The target is phosphoglycerate mutase from Sphingomonadaceae.

Target sequence: MATTLLLICIAATASSREGGFPGNGEPLDAAGAREAAGVSLPNRFRGDVHRGPSRAAAETATAMGLLAQEEIALSDLSHGRWTGRSFAEIEAAEPGAMTRWLSDPSKGVPGGETLEQARLRVGAWMDRITARNDAVCAITHPMIVRAALAHALDMPLRSTLSIDVAPLSRTVLSFNRTWRLQSLGLAGESAGS

Starting binder: MYKVIFNNPDGSVETGRMSEEVIDFLLENGKIDVEVEDEDKVKRKSSTDIGQLRQYLEKLKKK

This is the structural model for those sequences.
């Protein structure tokens, strides 16, 4: 008896292609929507789908042909005053701040959320869904996938920043008394050549 | 960064990319059962949020 959680990262937005921190109202770009429409999930994951409340998460679910329940625990990490800004804008306004955040993200961006805060809310949600003893799909954001991995695997949060999480990537976690990482896949890549 | 290969029970295969530090953590703690291929110096054009940020900051250092 096991719970299987499939985490799908939202499809591409302008911010994800150009370098920046997206706001909750940012839509998918046209290519991102097309890419999402091409993703097929195994049927067992289509019946219990949750998504973050952002526009990009909603549009990703719609493009994939999924009926997703909004889940506040799957909200993107709040980046505070960096939200909606490009990397260039932030560097001009706050030189060195992004380097410091990457080196030690424990404090978060002022006005925003720390990775630990995100891990706690996502982790609580994950632990609640283990009662389902079935397949669950969650459409969420790169930092929330990292938070979920940190919770499931008891991994240091800063270490998760060196895990690639691309638009439409798949992360599969399974729970049988403990969480385990079953797989992690970058969109458009397959093993073996 | 390394290419990590996951073999799913249904016969499908997924690949991920993660640092050696993450791989060592996962292997040491018994959390994954994977194949790890040769070191892959991924020169990505930034499909990842953190990858794009790292690339941006590296370009600043070269000023």
């Amino acid at each position: 008896m096991a719970t299987t959680l499939l985490l799908i990262c939202i499809a591409a937005t302008a911010s994800s292609r150009e370098g920046g921190f997206p706001g909750n109202g940012e839509p998918l770009d046209a290519a991102g929507a097309r890419e999402a429409a091409g993703v097929s999930l195994p049927n067992r994951f289509r019946g219990d789908v949750h998504r973050g409340p952002s526009r990009a998460a909603a549009e990703t679910a719609t493009a994939m042909g999924l009926l997703a329940q909004e889940e506040i625990a799957l909200s993107d990490l709040s980046h505070g005053r960096w939200t909606g800004r490009s990397f260039a804008e932030i560097e001009a306004a706050e030189p060195g701040a992004m380097t410091r955040w990457l080196s030690d993200p424990s404090k978060g961006v002022p006005g925003g959320e720390t990775l630990e805060q995100a891990r706690l809310r996502v982790g609580a949600w994950m632990d609640r869904i283990t009662a389902r003893n079935d397949a669950v799909c969650a459409i969420t954001h790169p930092m929330i996938v990292r938070a979920a991995l940190a919770h499931a695997l008891d991994m240091p949060l800063r270490s998760t920043l060196s895990i690639d999480v691309a638009p439409l990537s798949r992360t599969v976690l399974s729970f049988n008394r403990t969480w385990r990482l079953q797989s992690l896949g970058l969109a458009g890549e397959s093993a073996g050549s | 960064m390394y290419k990590v290969i996951f073999n799913n029970p249904d016969g499908s295969v997924e690949t991920g990319r993660m640092s050696e530090e993450v791989i060592d953590f996962l292997l040491e703690n018994g959390k994954i059962d994977v194949e790890v291929e040769d070191e892959d110096k991924v020169k990505r054009k930034s499909s990842t949020d953190i990858g794009q940020l790292r690339q941006y900051l590296e370009k600043l250092k070269k000023k």

All structures and binding outcomes here are computed, with no affinity measurements behind them.

## Step 1: R17M

The binder's Arg17, in strand 2, lies against target Asp164 and Leu186 and shares a backbone hydrogen bond with Asp164. Can methionine take its place?

Result: Predicted affinity decreases, and the variant cannot be placed reliably on the target. Methionine is long but uncharged, so the loss may reflect a need for positive charge beside Asp164.

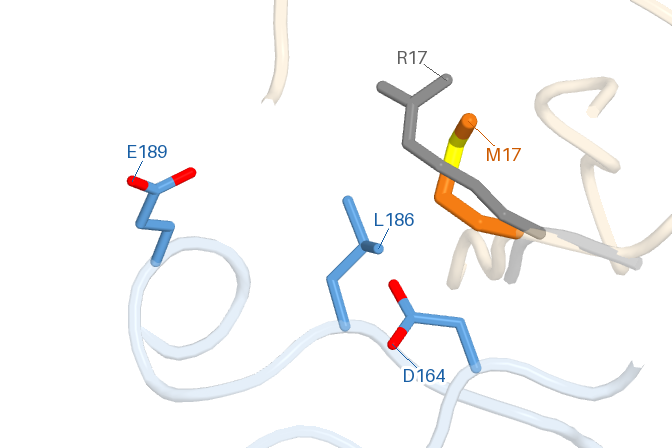
R17M near target Asp164, Leu186 and Glu189, with the old side chain gray, the new one orange and target residues blue. Only one of the repeated predictions is pictured each time, with dashes for its possible hydrogen bonds; the text counts only contacts that most of the models share.

## Step 2: V22F+R44F+R54K

Val22 in helix 1 nestles against target Met155, Ser159 and Ile163. Binder Arg44 has no lasting contact, and Arg54 grazes target Leu102, Leu161 and Ser162. What do these replacements do?

Result: The variant is predicted to bind much more weakly, with an uncertain pose. Phenylalanine may overfill valine's space, though no edit is isolated.

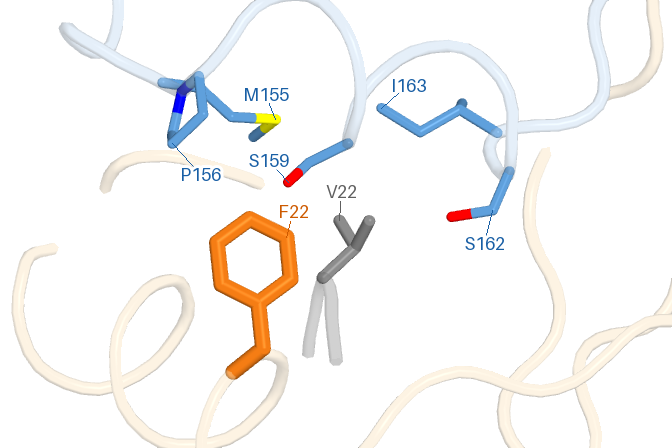
V22F laid onto the earlier pose, near target Met155, Ser159 and Ile163.

## Step 3: F6Q+K31V+I50L

Phe6 in strand 1 covers target Leu181, Ser183 and Leu184, while loop residue Lys31 touches target Leu153. Ile50 in helix 2 meets target Trp101, Leu102, Arg146 and Leu161. How does this trio fare?

Result: Predicted affinity decreases, and no dependable pose emerges. Putting polar glutamine against leucines is a plausible cause, but either other edit could contribute.

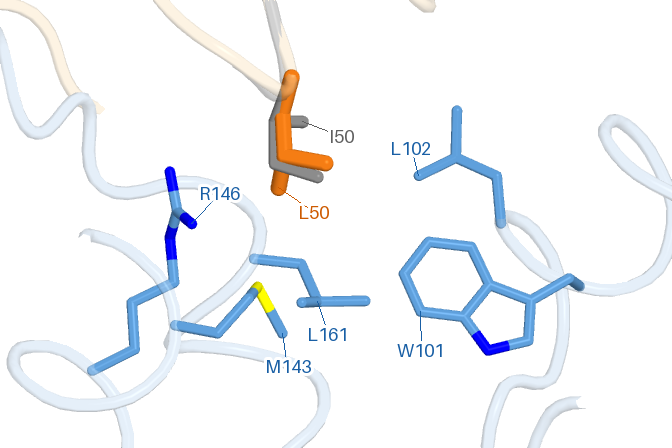
I50L near target Trp101, Leu102, Arg146 and Leu161.

## Step 4: T48S

Thr48, just before helix 2, rests against target Asp164, Val165 and Ala166. Does removing its methyl group matter?

Result: The variant is predicted to bind more tightly and becomes the incumbent. Ser48 hydrogen-bonds to target Arg146, Asp164 and the Val165 backbone. Binder Asp49 gains a backbone bond to Val165, while Gln52 loses its bond to target Arg17. The smaller side chain probably lets the hydroxyl settle closer to these polar partners.

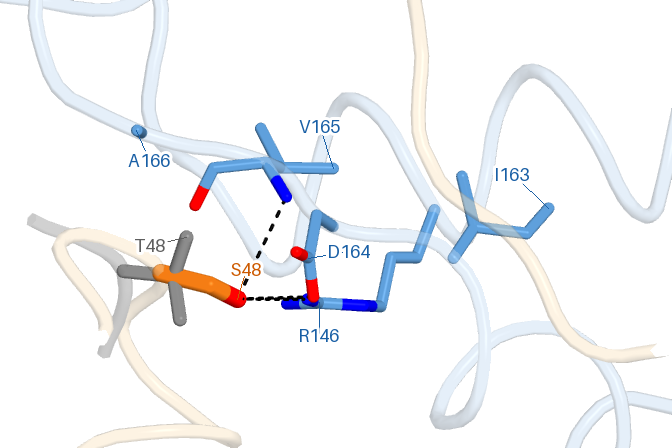
T48S near target Arg146, Asp164, Val165 and Ala166.

## Step 5: K3E+N8Q+F25W

In strand 1, Lys3 has no stable contact and Asn8 brushes target Gln182 and Ser183. Phe25 in helix 1 leans on target Asp154 and Met155. What follows from a charge reversal and two larger side chains?

Result: Predicted affinity falls sharply, and the binder's placement is unclear. The old contacts do not reveal why.

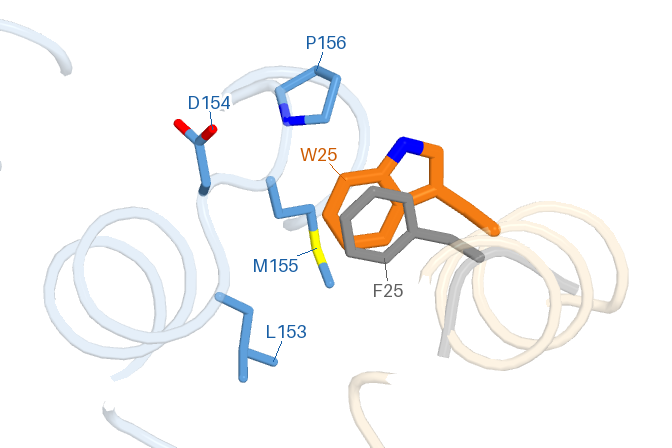
F25W near target Leu153, Asp154, Met155 and Pro156.

## Step 6: K3E+R44S+K45D

Neither the binder's Lys3 nor its loop residues Arg44 and Lys45 touch the target consistently. Does removing their positive charges make a difference?

Result: Predicted affinity increases, making this the incumbent. The new residues also lack steady contacts. Binder Arg17 even loses a salt bridge to target Glu189, and Ser48 and Asp49 lose their bonds to target Val165. Contacts do not explain the gain; the more negative overall charge might.

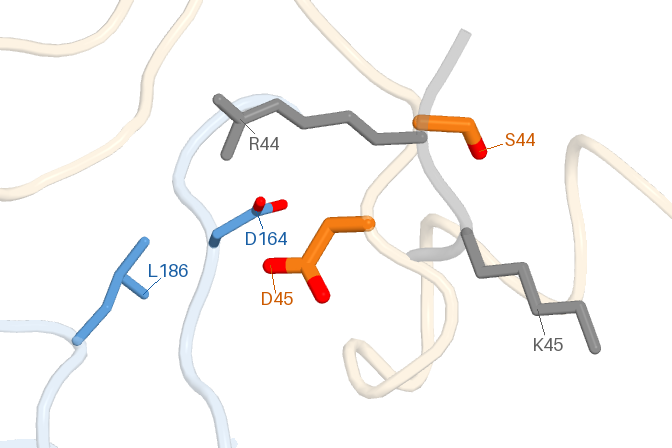
K45D+R44S near target Asp164 and Leu186, with the old binder laid onto the new pose.

## Step 7: D33L+D49P+Y56R

Loop residue Asp33 has no regular partner. In helix 2, Asp49 touches target Pro142 and forms a salt bridge with Arg146, while Tyr56 lies against target Phe87, Ala88, Glu91 and Met98. What happens when these are replaced?

Result: Much weaker binding is predicted, without a trustworthy pose. Losing the acid or the aromatic ring could each be responsible.

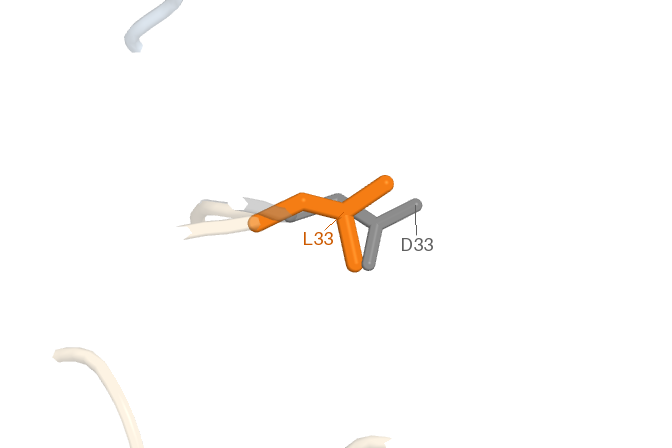
D33L, with no target residue close enough to draw.

## Step 8: D49P

The binder's Asp49 sits beside target Pro142 and pairs with Arg146. What does proline do here on its own?

Result: Predicted affinity decreases greatly. Pro49 still touches Pro142, but the salt bridge is gone, and binder Glu21 loses its hydrogen bond to target Ser159. Proline has neither a charge nor a backbone NH to offer, which probably accounts for the loss and may account for step 7.

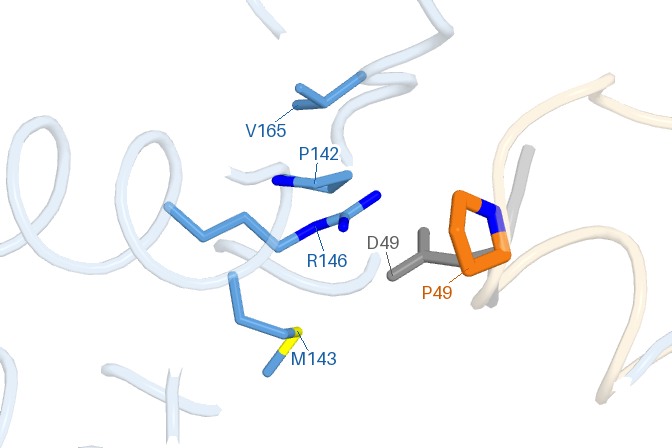
D49P near target Pro142, Met143, Arg146 and Val165.

## Step 9: S19N+D45N+L57T

Ser19, preceding helix 1, hydrogen-bonds to target Ser162 through backbone and side chain. Binder Asp45 has no steady partner, and Leu57 in helix 2 touches target Met98 and Thr99. How do these polar replacements perform?

Result: The variant is predicted to bind far more weakly, and its position is unresolved. Asparagine may fit poorly against Ser162, or threonine may cover Met98 less well.

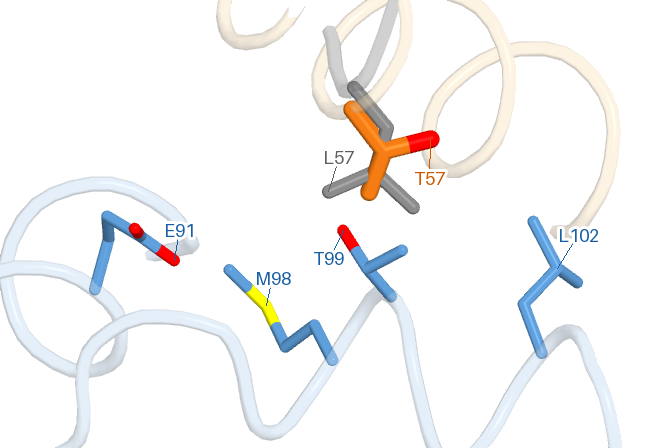
L57T near target Glu91, Met98, Thr99 and Leu102.

## Step 10: F25L+K31I+D45H

Binder Phe25 covers target Leu153, Met155 and Pro156. Lys31 touches target Leu153 and bonds backbone to backbone with Leu181, while binder Asp45 remains free. Where do these edits lead?

Result: Predicted affinity drops steeply, with no credible pose. Leucine may cover the patch less fully than a ring, although the effects cannot be separated.

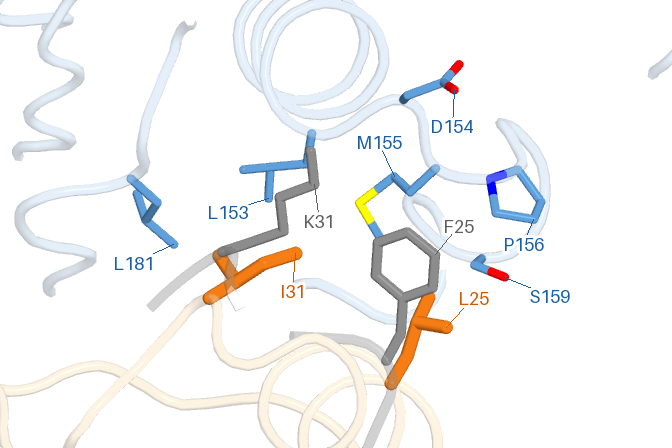
F25L+K31I near target Leu153, Met155, Pro156 and Leu181.

## Step 11: S19T+L26Y+Q52N

Binder Ser19 bonds to target Ser162, and Leu26 in helix 1 touches target Leu181. Gln52 in helix 2 hydrogen-bonds to the backbone of target Ser16 and Arg17. What comes of resizing them?

Result: Binding is predicted to be much weaker, and the pose is doubtful. Tyrosine may crowd leucine's site, or asparagine may fall short of glutamine's partners.

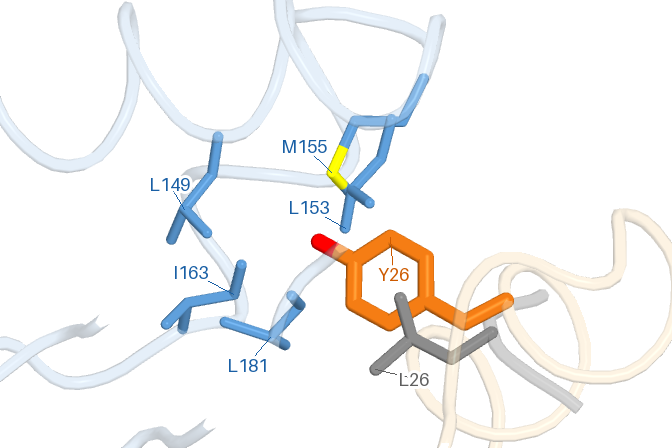
L26Y near target Leu153, Met155, Ile163 and Leu181.

## Step 12: F25W

The binder's Phe25 rests on target Leu153, Met155 and Pro156. How does a larger ring fare alone?

Result: Predicted affinity is essentially unchanged, so the incumbent stays. Trp25 keeps those contacts and adds target Asp154. Binder Ser44 and Asp45 gain bonds to target Asp164, but binder Arg17 loses its salt bridge there. The patch seems to accept either ring.

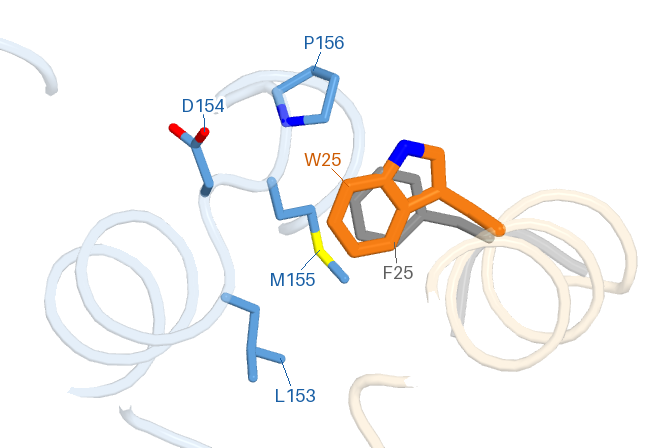
F25W beside target Leu153, Asp154, Met155 and Pro156.

## Step 13: F25D+S48V+L53F

Binder Phe25 covers the target's Met155 patch, and Ser48 hydrogen-bonds to target Asp164. Leu53 in helix 2 sits among target Phe87, Met98, Trp101 and Leu102. What is the effect of changing them together?

Result: There is a large decrease in predicted affinity, and no clear pose. Each edit is suspect: aspartate brings charge to a greasy patch, valine lacks a hydroxyl, and phenylalanine may be too bulky.

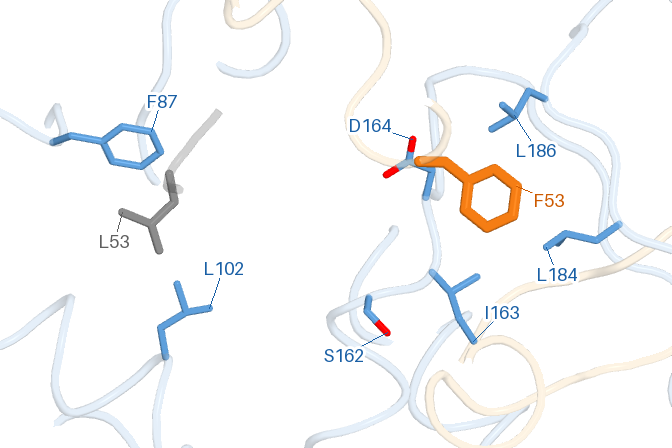
L53F laid onto the earlier pose, near target Phe87, Leu102, Ile163 and Asp164.

## Step 14: N8Q+D33L+Q52K

Binder Asn8 skims target Gln182 and Ser183, and Asp33 has no lasting contact. Gln52 bonds to the backbone of target Ser16 and Arg17. How does this combination compare?

Result: Tighter binding is predicted, and the variant becomes the incumbent. Gln8 hydrogen-bonds to target Gln182. Leu33 lies against target Arg180 and Gln182 and forms a backbone bond with Leu181. Lys52 rests on target Ser16 and Arg17, still bonding to the latter's backbone. Longer reach and a better grip on the target's strand may help, but credit cannot be divided.

Each edit from step 5 has now been tolerated in another setting, so that loss may depend on combination or background.

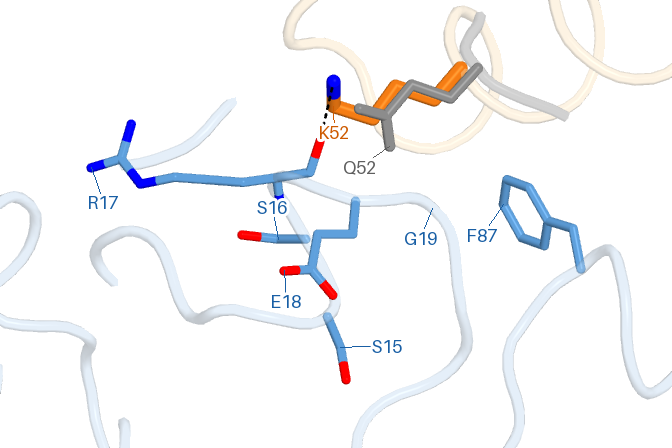
Q52K near target Ser16, Arg17, Gly19 and Phe87.

## Step 15: E14D+T15V+S47K

In strand 2, Glu14 forms a salt bridge with target Arg170, and Thr15 pairs its backbone with target Leu184 and Leu186. Loop residue Ser47 grazes target Val165, Ala166 and Pro167. Do these edits shift the balance?

Result: Predicted affinity stays about level, and the incumbent remains. Asp14 keeps the salt bridge and hydrogen-bonds to target Ser183, Val15 keeps the backbone pairing, and Lys47 stays peripheral. Preserving the acid and the strand pairing appears sufficient.

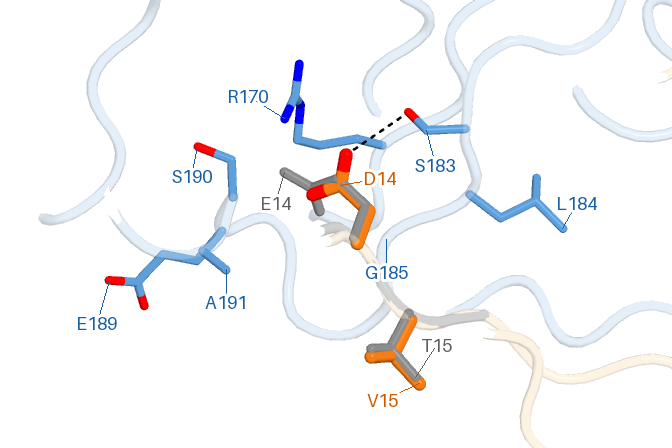
E14D+T15V near target Arg170, Ser183 and Leu184.

## Step 16: E20K+F25W+E35P

Glu20 in helix 1 and Glu35 in a loop have no consistent target contact. Binder Phe25 touches target Asp154, Met155 and Pro156. What does this set do?

Result: The variant is predicted to bind much more weakly and cannot be positioned with confidence. Since F25W alone was neutral earlier, added positive charge or a proline-distorted loop is the likelier cause.

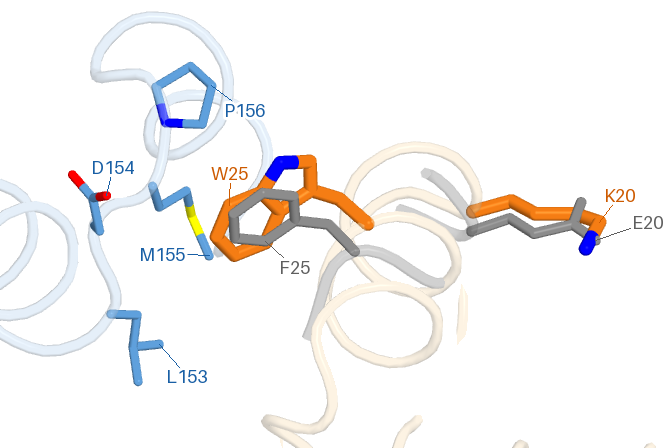
F25W+E20K, with target Leu153, Asp154, Met155 and Pro156.

## Step 17: R17T+F25W+I50L

Binder Arg17 lies against target Asp164 and Leu186, and Phe25 against the Met155 patch. Ile50 meets target Trp101, Leu102, Arg146 and Leu161. How do these replacements fare together?

Result: Predicted affinity decreases sharply, leaving the pose uncertain. Losing arginine may hurt as in step 1. I50L also appeared in step 3's loss, but is never tested alone.

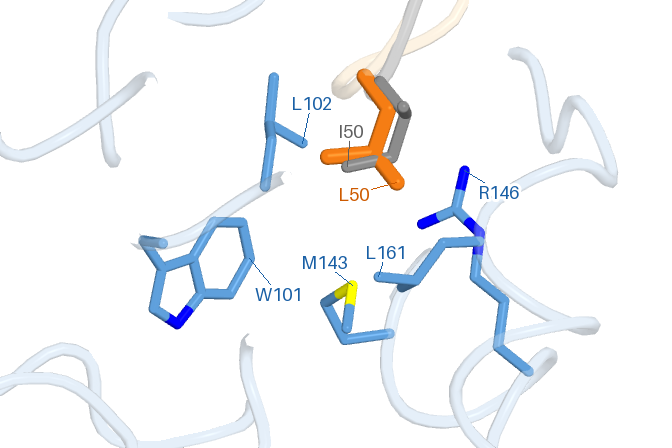
I50L beside target Trp101, Leu102, Arg146 and Leu161.

## What the predictions favor

The best design comes from step 14 and carries K3E+N8Q+D33L+R44S+K45D+T48S+Q52K. It is predicted to bind much more tightly than the starting binder, with a confidently modelled interface.

Final binder: MYEVIFNQPDGSVETGRMSEEVIDFLLENGKILVEVEDEDKVKSDSSSDIGKLRQYLEKLKKK

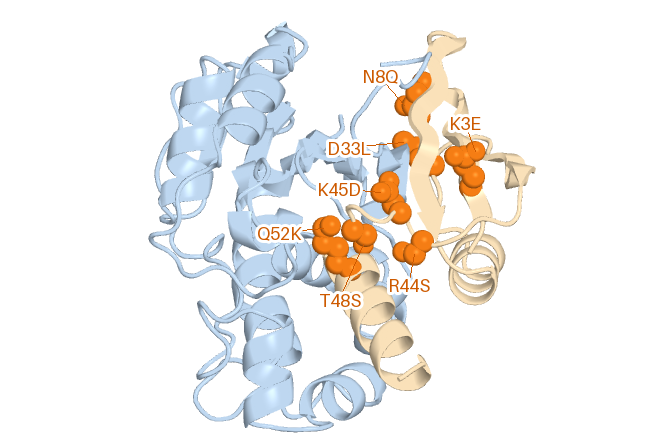
The final complex, with the target pale blue, the binder pale orange and side chains that differ from the start as orange spheres.

The clearest preferences, from single edits, lie around target Arg146 and Asp164. The predictions favor an acid at binder position 49, a small hydroxyl side chain at 48 and arginine at 17.

Along the target's stretch from Arg180 to Leu186, they favor backbone pairing through binder positions 15, 31 and 33, supported by Phe6, Gln8 and Leu33. Either acid at binder position 14 can pair with target Arg170.

Hydrophobic contacts carry much of the rest. Binder Val22, Leu26 and an aromatic ring at 25 cover the area around target Met155. Binder Ile50, Leu53, Tyr56 and Leu57 face target Phe87, Met98, Trp101 and Leu102.

Avoid proline at 49 and uncharged replacements at 17. On the weaker evidence of combined edits, also avoid enlarging Ser19, Val22, Leu26 or Leu53, putting polar side chains on the hydrophobic patches, and adding net positive charge away from the interface.